Mutating a nanobody against a bacterial HTH cro/C1-type domain-containing protein

Target, an HTH cro/C1-type domain-containing protein: MKQISEARTFDELLDIKYGKFGTEKRDEFEVKAKAFIVGEMIKEARKEAHLTQEQLATKTGTKKSYISRLENGKIDIQISTLFKIFEEGLGKRLGFTML

Starting nanobody, numbered sequentially along the chain: EVQLLESGGGLVQPGGSLRLSCAASGFSISEKFMSWVRQAPGKGPEWVSGIDDKGGNTYYADSVKGRFTISRDNSKNTLYLQMNSLRAEDTAVYYCARGYIVGGWLFWEYRGQGTLVTVSS

Co-folded model of the target and the binder:
């Protein structure tokens, strides 16, 4: 098993630290990482739009506490909600594709 | 303010070539997964190509592999798409987009006017 210092790619580092895809530890990491990355996406876009969490919540018909938890990676957001936040709340066009 | 400004489109014959440019401001393209997406008349947007934030691994939709080349010039904060061997089905408005990779998915955000590419005899 390789040491972390021997990893050459990000995927290799994750395999060493959390195990390969399909293991319980790796699955838990992937779920938390997804929520964190989505939260950071929303926070960055909100700041670029010069909106507070409360203003974004108002624009999207949600509560400030929901926006806060979402941005802090505490909620696994549905894609429809993500699109609503970007298009209705932030005025940005969003698309997606599987790589 | 974040802006993406596409240019270089035009009318070309099948088999021709074009080079598209996207000048970015308000952020550094070296820090994002950058993409080209296109939208043909009456259709939804289609991701075409991407380049990652770590020094240039490049990615292509199957429909354009071998014909299109994405590149960037970080010193000019500009993204490029070289399009060769153009076909009628490449006719679309082309947009550059900022991307986010989440669990094997790419989410992409675009806001420019785009640049029209028309491939017609």
């Amino acid at each position: 098993m390789k040491q972390i210092s021997e990893a050459r790619t990000f995927d290799e580092l994750l395999d060493i630290k959390y195990g390969k895809f399909g293991t319980e530890k790796r699955d838990e990491f992937e779920v938390k990482a997804k929520a964190f990355i989505v939260g950071e996406m929303i926070k960055e876009a909100r700041k670029e739009a010069h909106l507070t969490q409360e203003q974004l919540a108002t624009k999207t018909g949600t509560k400030k506490s929901y926006i806060s938890r979402l941005e802090n990676g505490k909620i696994d957001i549905q894609i429809s909600t993500l699109f609503k936040i970007f298009e209705e709340g932030l005025g940005k066009r969003l698309g997606f594709t599987m790589l | 303010e974040v802006q993406l400004l596409e240019s270089g489109g035009g009318l070309v014959q099948p088999g021709g070539s074009l080079r598209l440019s996207c000048a970015a401001s308000g952020f550094s393209i070296s820090e994002k997964f950058m993409s080209w997406v296109r939208q043909a008349p009456g259709k939804g947007p289609e991701w075409v190509s991407g380049i990652d934030d770590k020094g240039g691994n490049t990615y292509y939709a199957d429909s354009v592999k071998g014909r299109f080349t994405i590149s960037r010039d970080n010193s000019k904060n500009t993204l490029y798409l070289q399009m060769n061997s153009l076909r009628a089905e490449d006719t679309a408005v082309y947009y550059c987009a900022r991307g986010y990779i989440v669990g094997g998915w790419l989410f992409w955000e675009y806001r420019g006017q785009g640049t029209l590419v028309t491939v017609s005899s």

All structures and binding effects described here were predicted by computer rather than measured.

1. The first design combined R98N/V102W in the nanobody's CDR3. Arg98 had formed a salt bridge with target Glu48, and Val102 had rested against the target's helical residues Lys34, Ile37 and Val38. Predicted affinity decreased, so the starting sequence remained the parent. The model found no reliable binding pose. Losing the charge pair or crowding the helix with a bulky indole could each have been responsible.

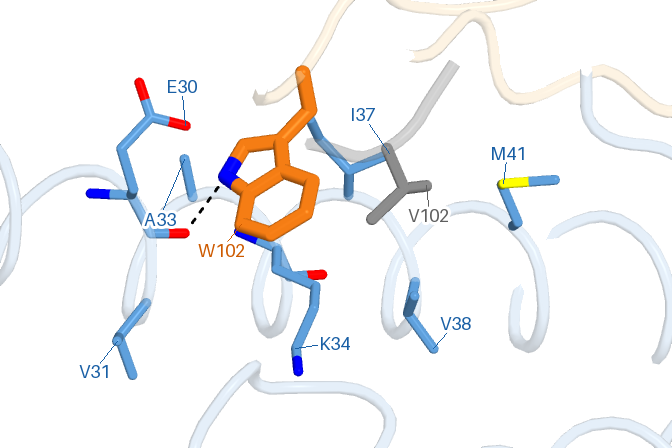
V102W, with the old side chain in gray, the new one in orange and target residues, including Lys34, Ile37 and Val38, in blue. The close-ups each come from a single predicted structure, whose polar contacts are dashed; the discussion ignores those that don't recur across predictions.

2. G104K/W108Y changed two CDR3 residues that made backbone hydrogen bonds to the target: Gly104 with target Leu99, and Trp108 with target Gly95. Trp108 also lay against Gly95 and Phe96 in that target strand. The pair was computed to be favorable, and this design became the parent. Lys104 and Tyr108 preserved those contacts, while binder Tyr59 replaced Ile101 against target Leu99. Binder Arg111 lost a hydrogen bond to target Arg93 but also moved clear of the like-charged Lys92. The smaller ring may have fitted the strand better, though the contacts single out neither mutation.

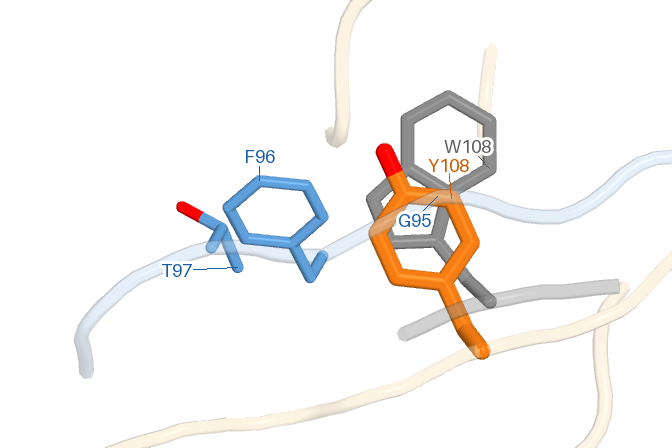
W108Y beside target Gly95, Phe96 and Thr97.

3. Next came F107T/E109M. In the parent, Phe107 touched target Met41 and Phe96, while Glu109 touched target Phe86 and formed a salt bridge with Lys92. Predicted affinity was essentially unchanged, and the parent was kept. Thr107 retained both partners, and Met109 reached target Met41, Ala45, Phe86 and Lys92. The salt bridge therefore looked dispensable, although extra nonpolar contact at 109 may have masked a cost of shrinking residue 107.

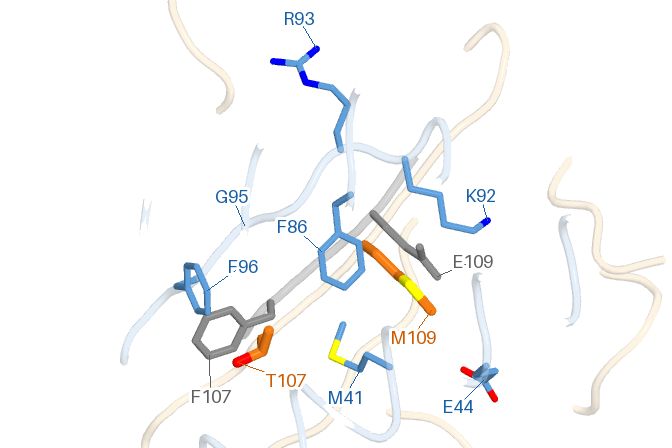
F107T/E109M among target Met41, Phe86, Lys92 and Phe96.

4. L106I/Y108I placed isoleucine at two sites along the target strand. Leu106 had paired its backbone with target Thr97 and contacted Thr97 and Leu99, and Tyr108 had covered target Gly95 and Phe96. By the model, this design was much less likely to bind, and it was dropped. No dependable complex emerged. Isoleucine generally suits strands, so the trouble probably lay in side-chain fit, perhaps the loss of the ring at 108.

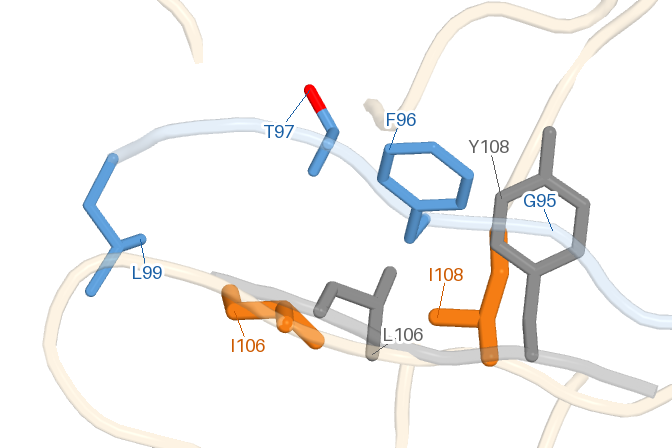
L106I/Y108I along target Gly95, Phe96, Thr97 and Leu99.

5. Y108V altered only the tyrosine lying over target Gly95 and Phe96. Predicted affinity fell, leaving the parent in place. The model could not settle on a pose. Because glycine has no side chain, it leaves an open patch of strand that a broad aromatic ring can cover, and valine was probably too short to do the same.

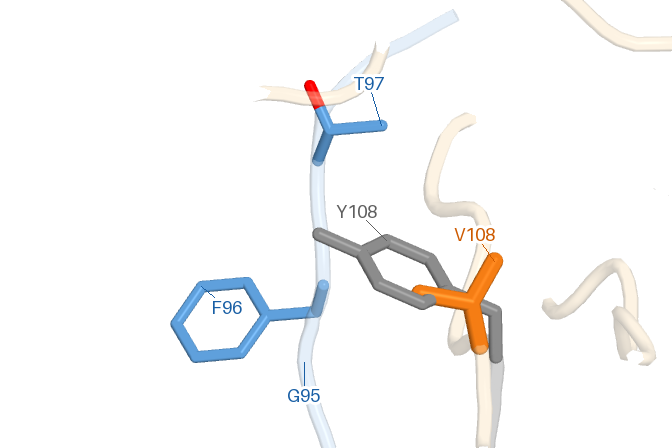
Y108V opposite target Gly95, Phe96 and Thr97.

6. R98N, this time alone, replaced the arginine that paired with target Glu48 and sat near target Lys92. It was computed to be strongly unfavorable and was not kept. With no trustworthy pose to inspect, the likely reading is that the salt bridge was worth more than any relief from repulsion by Lys92. Asparagine has neither the charge nor the reach of arginine.

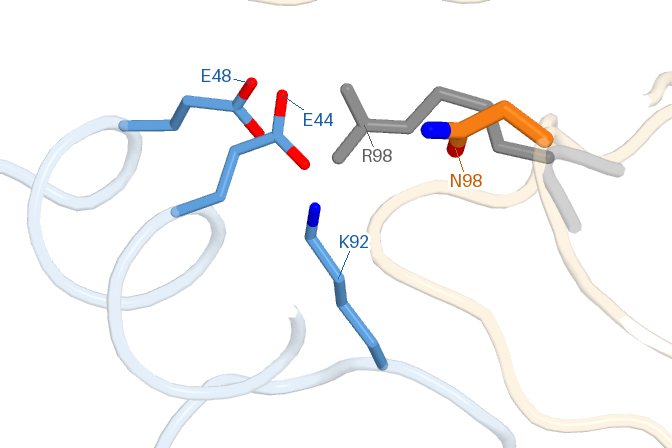
R98N laid onto the parent's pose, near target Glu44, Glu48 and Lys92.

7. R98D reversed the charge of the same arginine, beside target Glu48 and Lys92. Predicted affinity decreased sharply, and Arg98 stayed. Again the nanobody could not be placed with confidence. Aspartate might in principle attract Lys92, but it removed the partner for Glu48 and brought an acid toward an acidic stretch of helix. Both replacements pointed to a need for a long, positive side chain here.

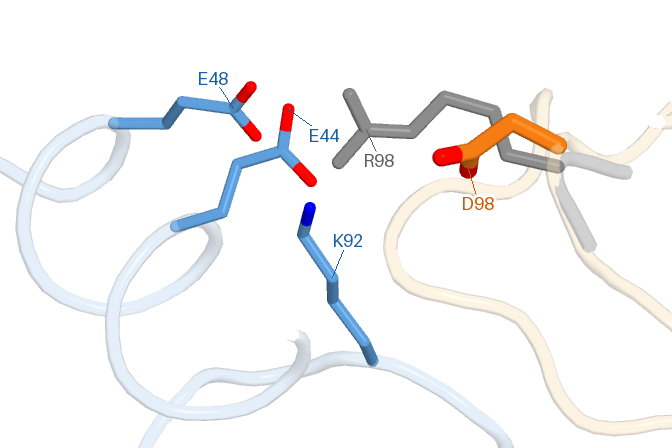
R98D superimposed on the parent's pose, with target Glu44, Glu48 and Lys92.

8. F107L/Y110F changed Phe107, which contacted target Met41 and Phe96, and Tyr110, which lay against target Arg93 and shared a backbone hydrogen bond with it. The model rated this design more likely to bind, and both mutations were carried forward. The new residues kept the same partners, while binder Tyr59 lost touch with target Leu99. These contacts do not explain the gain. Leucine may have fitted more comfortably, or position 110 may have been better off without a hydroxyl.

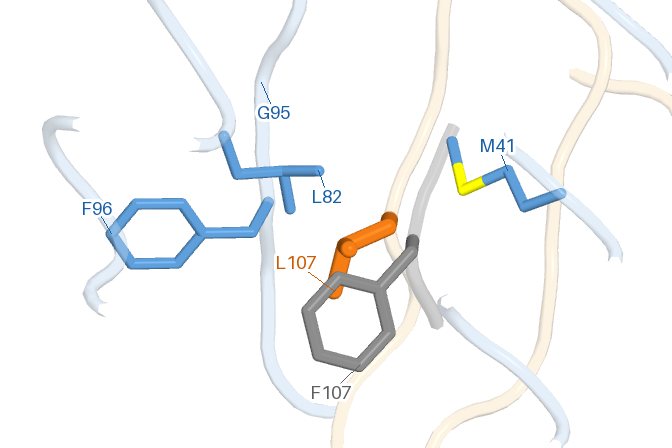
F107L among target Met41, Leu82, Gly95 and Phe96.

9. E109I removed a glutamate that, in this parent, touched target Phe86 and formed a salt bridge with Lys92 but also sat close to target Glu48. Predicted affinity increased, making this the new parent. Ile109 nestled against target Phe86, Lys92 and Leu94. The site is largely nonpolar, counting the hydrocarbon stem of the lysine, so isoleucine probably improved packing while avoiding both the burial of a charge and repulsion from Glu48.

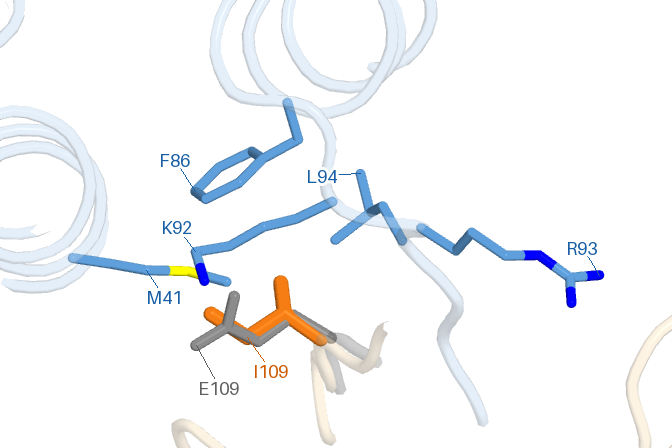
E109I surrounded by target Met41, Phe86, Lys92 and Leu94.

10. K32R/L107S paired a CDR1 mutation with one in CDR3. Lys32 had formed a salt bridge with target Glu44, and Leu107 had leaned on target Met41 and Phe96. The result was a large drop in predicted affinity, and neither mutation was retained. No convincing pose was found. Since arginine preserves the positive charge, the small, polar serine in a hydrophobic site is the likelier cause, but the two were not tested separately.

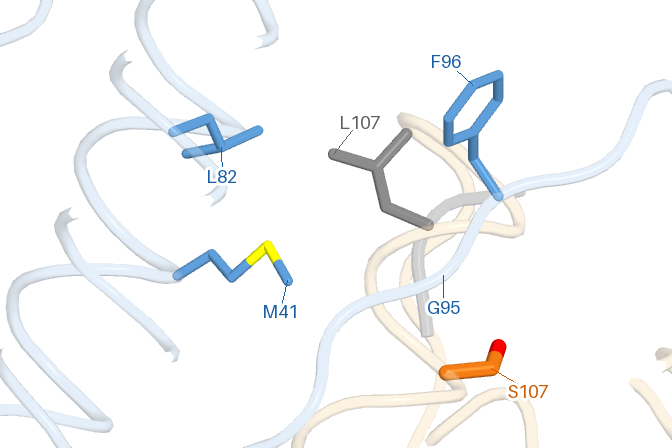
L107S laid onto the parent's pose, near target Met41, Leu82 and Phe96.

11. L107I/F110N replaced the leucine against target Met41 and Phe96 and the phenylalanine against target Arg93. This combination was computed to be highly unfavorable, so the parent stood. Ile107 still reached both partners, but Asn110 only grazed Arg93 and lost the backbone hydrogen bond. The binder's framework contacts shifted too: Gln39 lost its hydrogen bond to target Arg93, and Pro45 replaced Trp47 against target Thr97. Removing the ring at 110 may have loosened that end of the strand pairing, although a cost from Ile107 cannot be excluded.

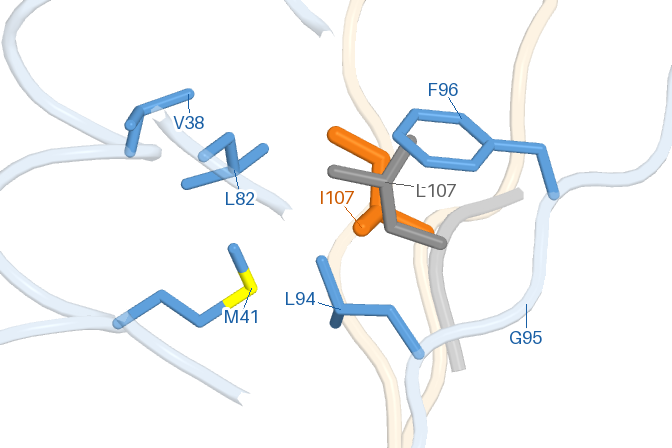
L107I among target Val38, Met41, Leu82, Leu94 and Phe96.

12. W105N exchanged the tryptophan that spanned target Phe96, Thr97 and Met98 for a small amide. Binding became far less likely, by the model, and Trp105 was kept. The prediction gave no reliable arrangement of the two proteins. Asparagine presumably could not replace the wide nonpolar surface that the indole laid across this part of the strand.

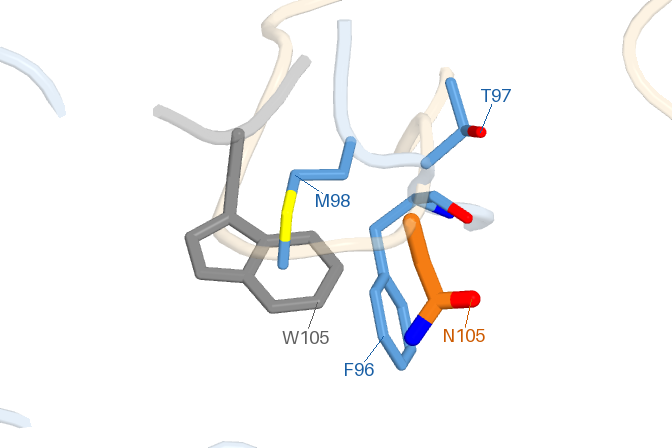
W105N overlaid on the parent's pose, beside target Phe96, Thr97 and Met98.

13. L106I/F110Y made two conservative changes, at the leucine touching target Thr97 and Leu99 and the phenylalanine on target Arg93. Predicted affinity decreased, and the design was set aside. Both positions kept their backbone pairing, and Tyr110 even added a hydrogen bond to Arg93. Around target Leu99, however, binder Phe33 and Trp47 lost contact while Tyr59 gained it. That rearrangement may have outweighed the new bond, since polar groups often gain little by trading water for a protein partner.

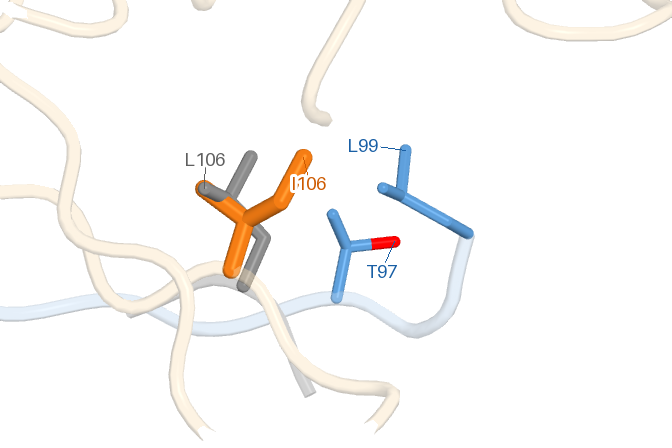
L106I next to target Thr97 and Leu99.

14. I109L moved the branch point of the side chain that sat against target Phe86, Lys92 and Leu94. The computed effect was about neutral, and Ile109 remained. Leu109 held those contacts and added target Met41, while binder Lys104 and Leu107 picked up target Met98 and Leu94, respectively. The site appeared to care more about hydrophobic character than exact shape.

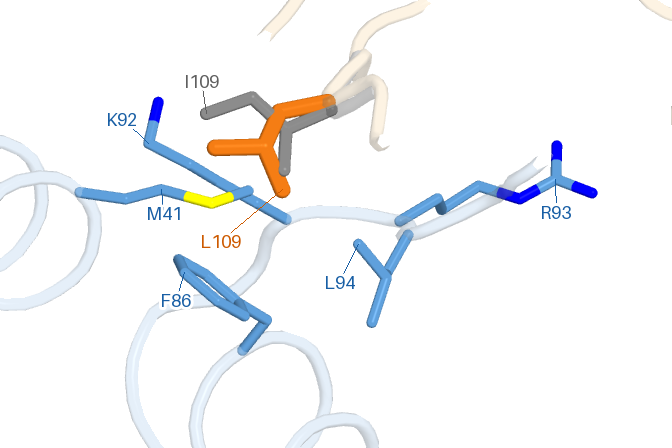
I109L with target Met41, Phe86, Lys92 and Leu94.

15. I101V shortened a CDR3 residue that only brushed target Ile37 and Leu99. Predicted affinity stayed about level, and the parent was unchanged. Val101 was similarly peripheral, which probably explains why losing one carbon mattered so little.

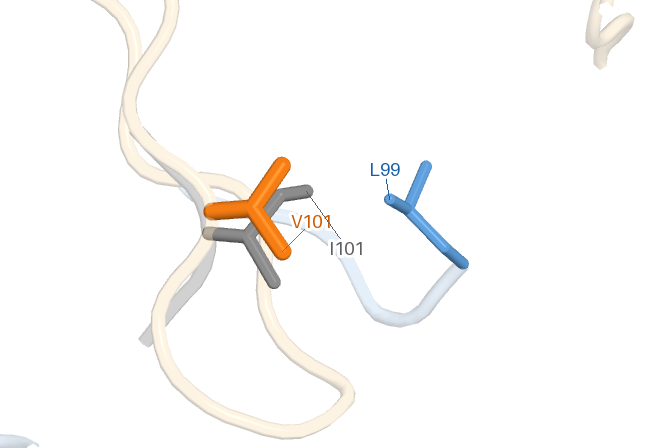
I101V near target Leu99.

16. K104I/Y108I changed the lysine whose backbone bonded to target Leu99 and the tyrosine over target Gly95 and Phe96. The model judged this design much less likely to bind, and it was discarded. It yielded no well-defined pose. The effect of Ile104 was not isolated, but every design lacking an aromatic residue at 108 had lost predicted affinity, consistent with a need for a ring there.

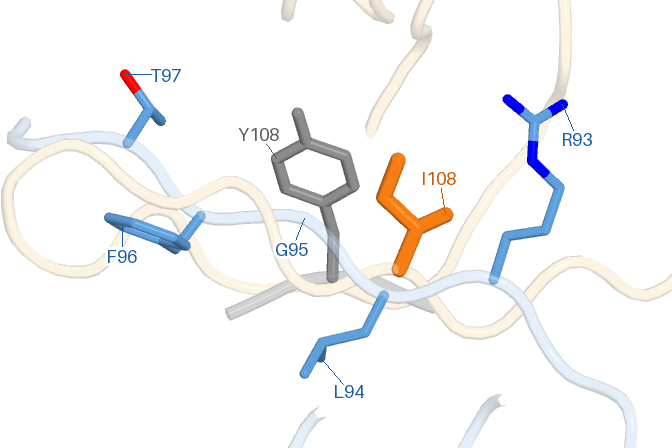
Y108I placed on the parent's pose, along target Arg93 to Thr97.

The best overall was design 9, which carried G104K/F107L/W108Y/E109I/Y110F. It had a confidently modelled interface and was predicted to be far more likely to bind than the starting nanobody.

Final sequence: EVQLLESGGGLVQPGGSLRLSCAASGFSISEKFMSWVRQAPGKGPEWVSGIDDKGGNTYYADSVKGRFTISRDNSKNTLYLQMNSLRAEDTAVYYCARGYIVGKWLLYIFRGQGTLVTVSS

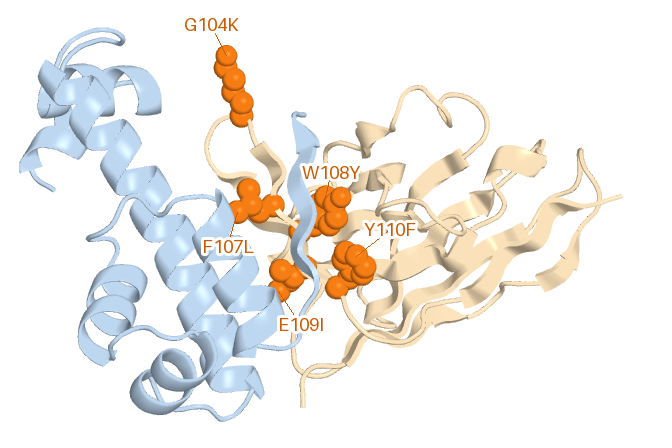
The whole final complex, with the target in pale blue, the binder in pale orange and the side chains that differ from the start as orange spheres.

Against this target, the predictions favor a CDR3 that runs alongside the target's C-terminal strand, with binder residues 104, 106, 108 and 110 making backbone hydrogen bonds to target Leu99, Thr97, Gly95 and Arg93. They favor aromatic side chains over that strand: tryptophan at 105, tyrosine at 108 and probably phenylalanine at 110. Binder position 109 did best with isoleucine or leucine against target Phe86 and Leu94, even at the price of a salt bridge. Leucine is the best-supported choice at both 106 and 107, though these were only ever changed alongside other mutations, and position 101 accepted either isoleucine or valine.

On the target's helix, the predictions favor keeping binder Arg98 paired with Glu48. The best design also retained binder Lys32 and Tyr100 against target Glu44, and binder Val102 against target Ile37 and Val38, but their separate contributions were not tested. The changes to avoid, by the model, are a short neutral or acidic residue at 98, a small polar one at 105 and probably at 107 or 110 (although Thr107 was tolerated alongside Met109), and a branched aliphatic residue in place of the ring at 108.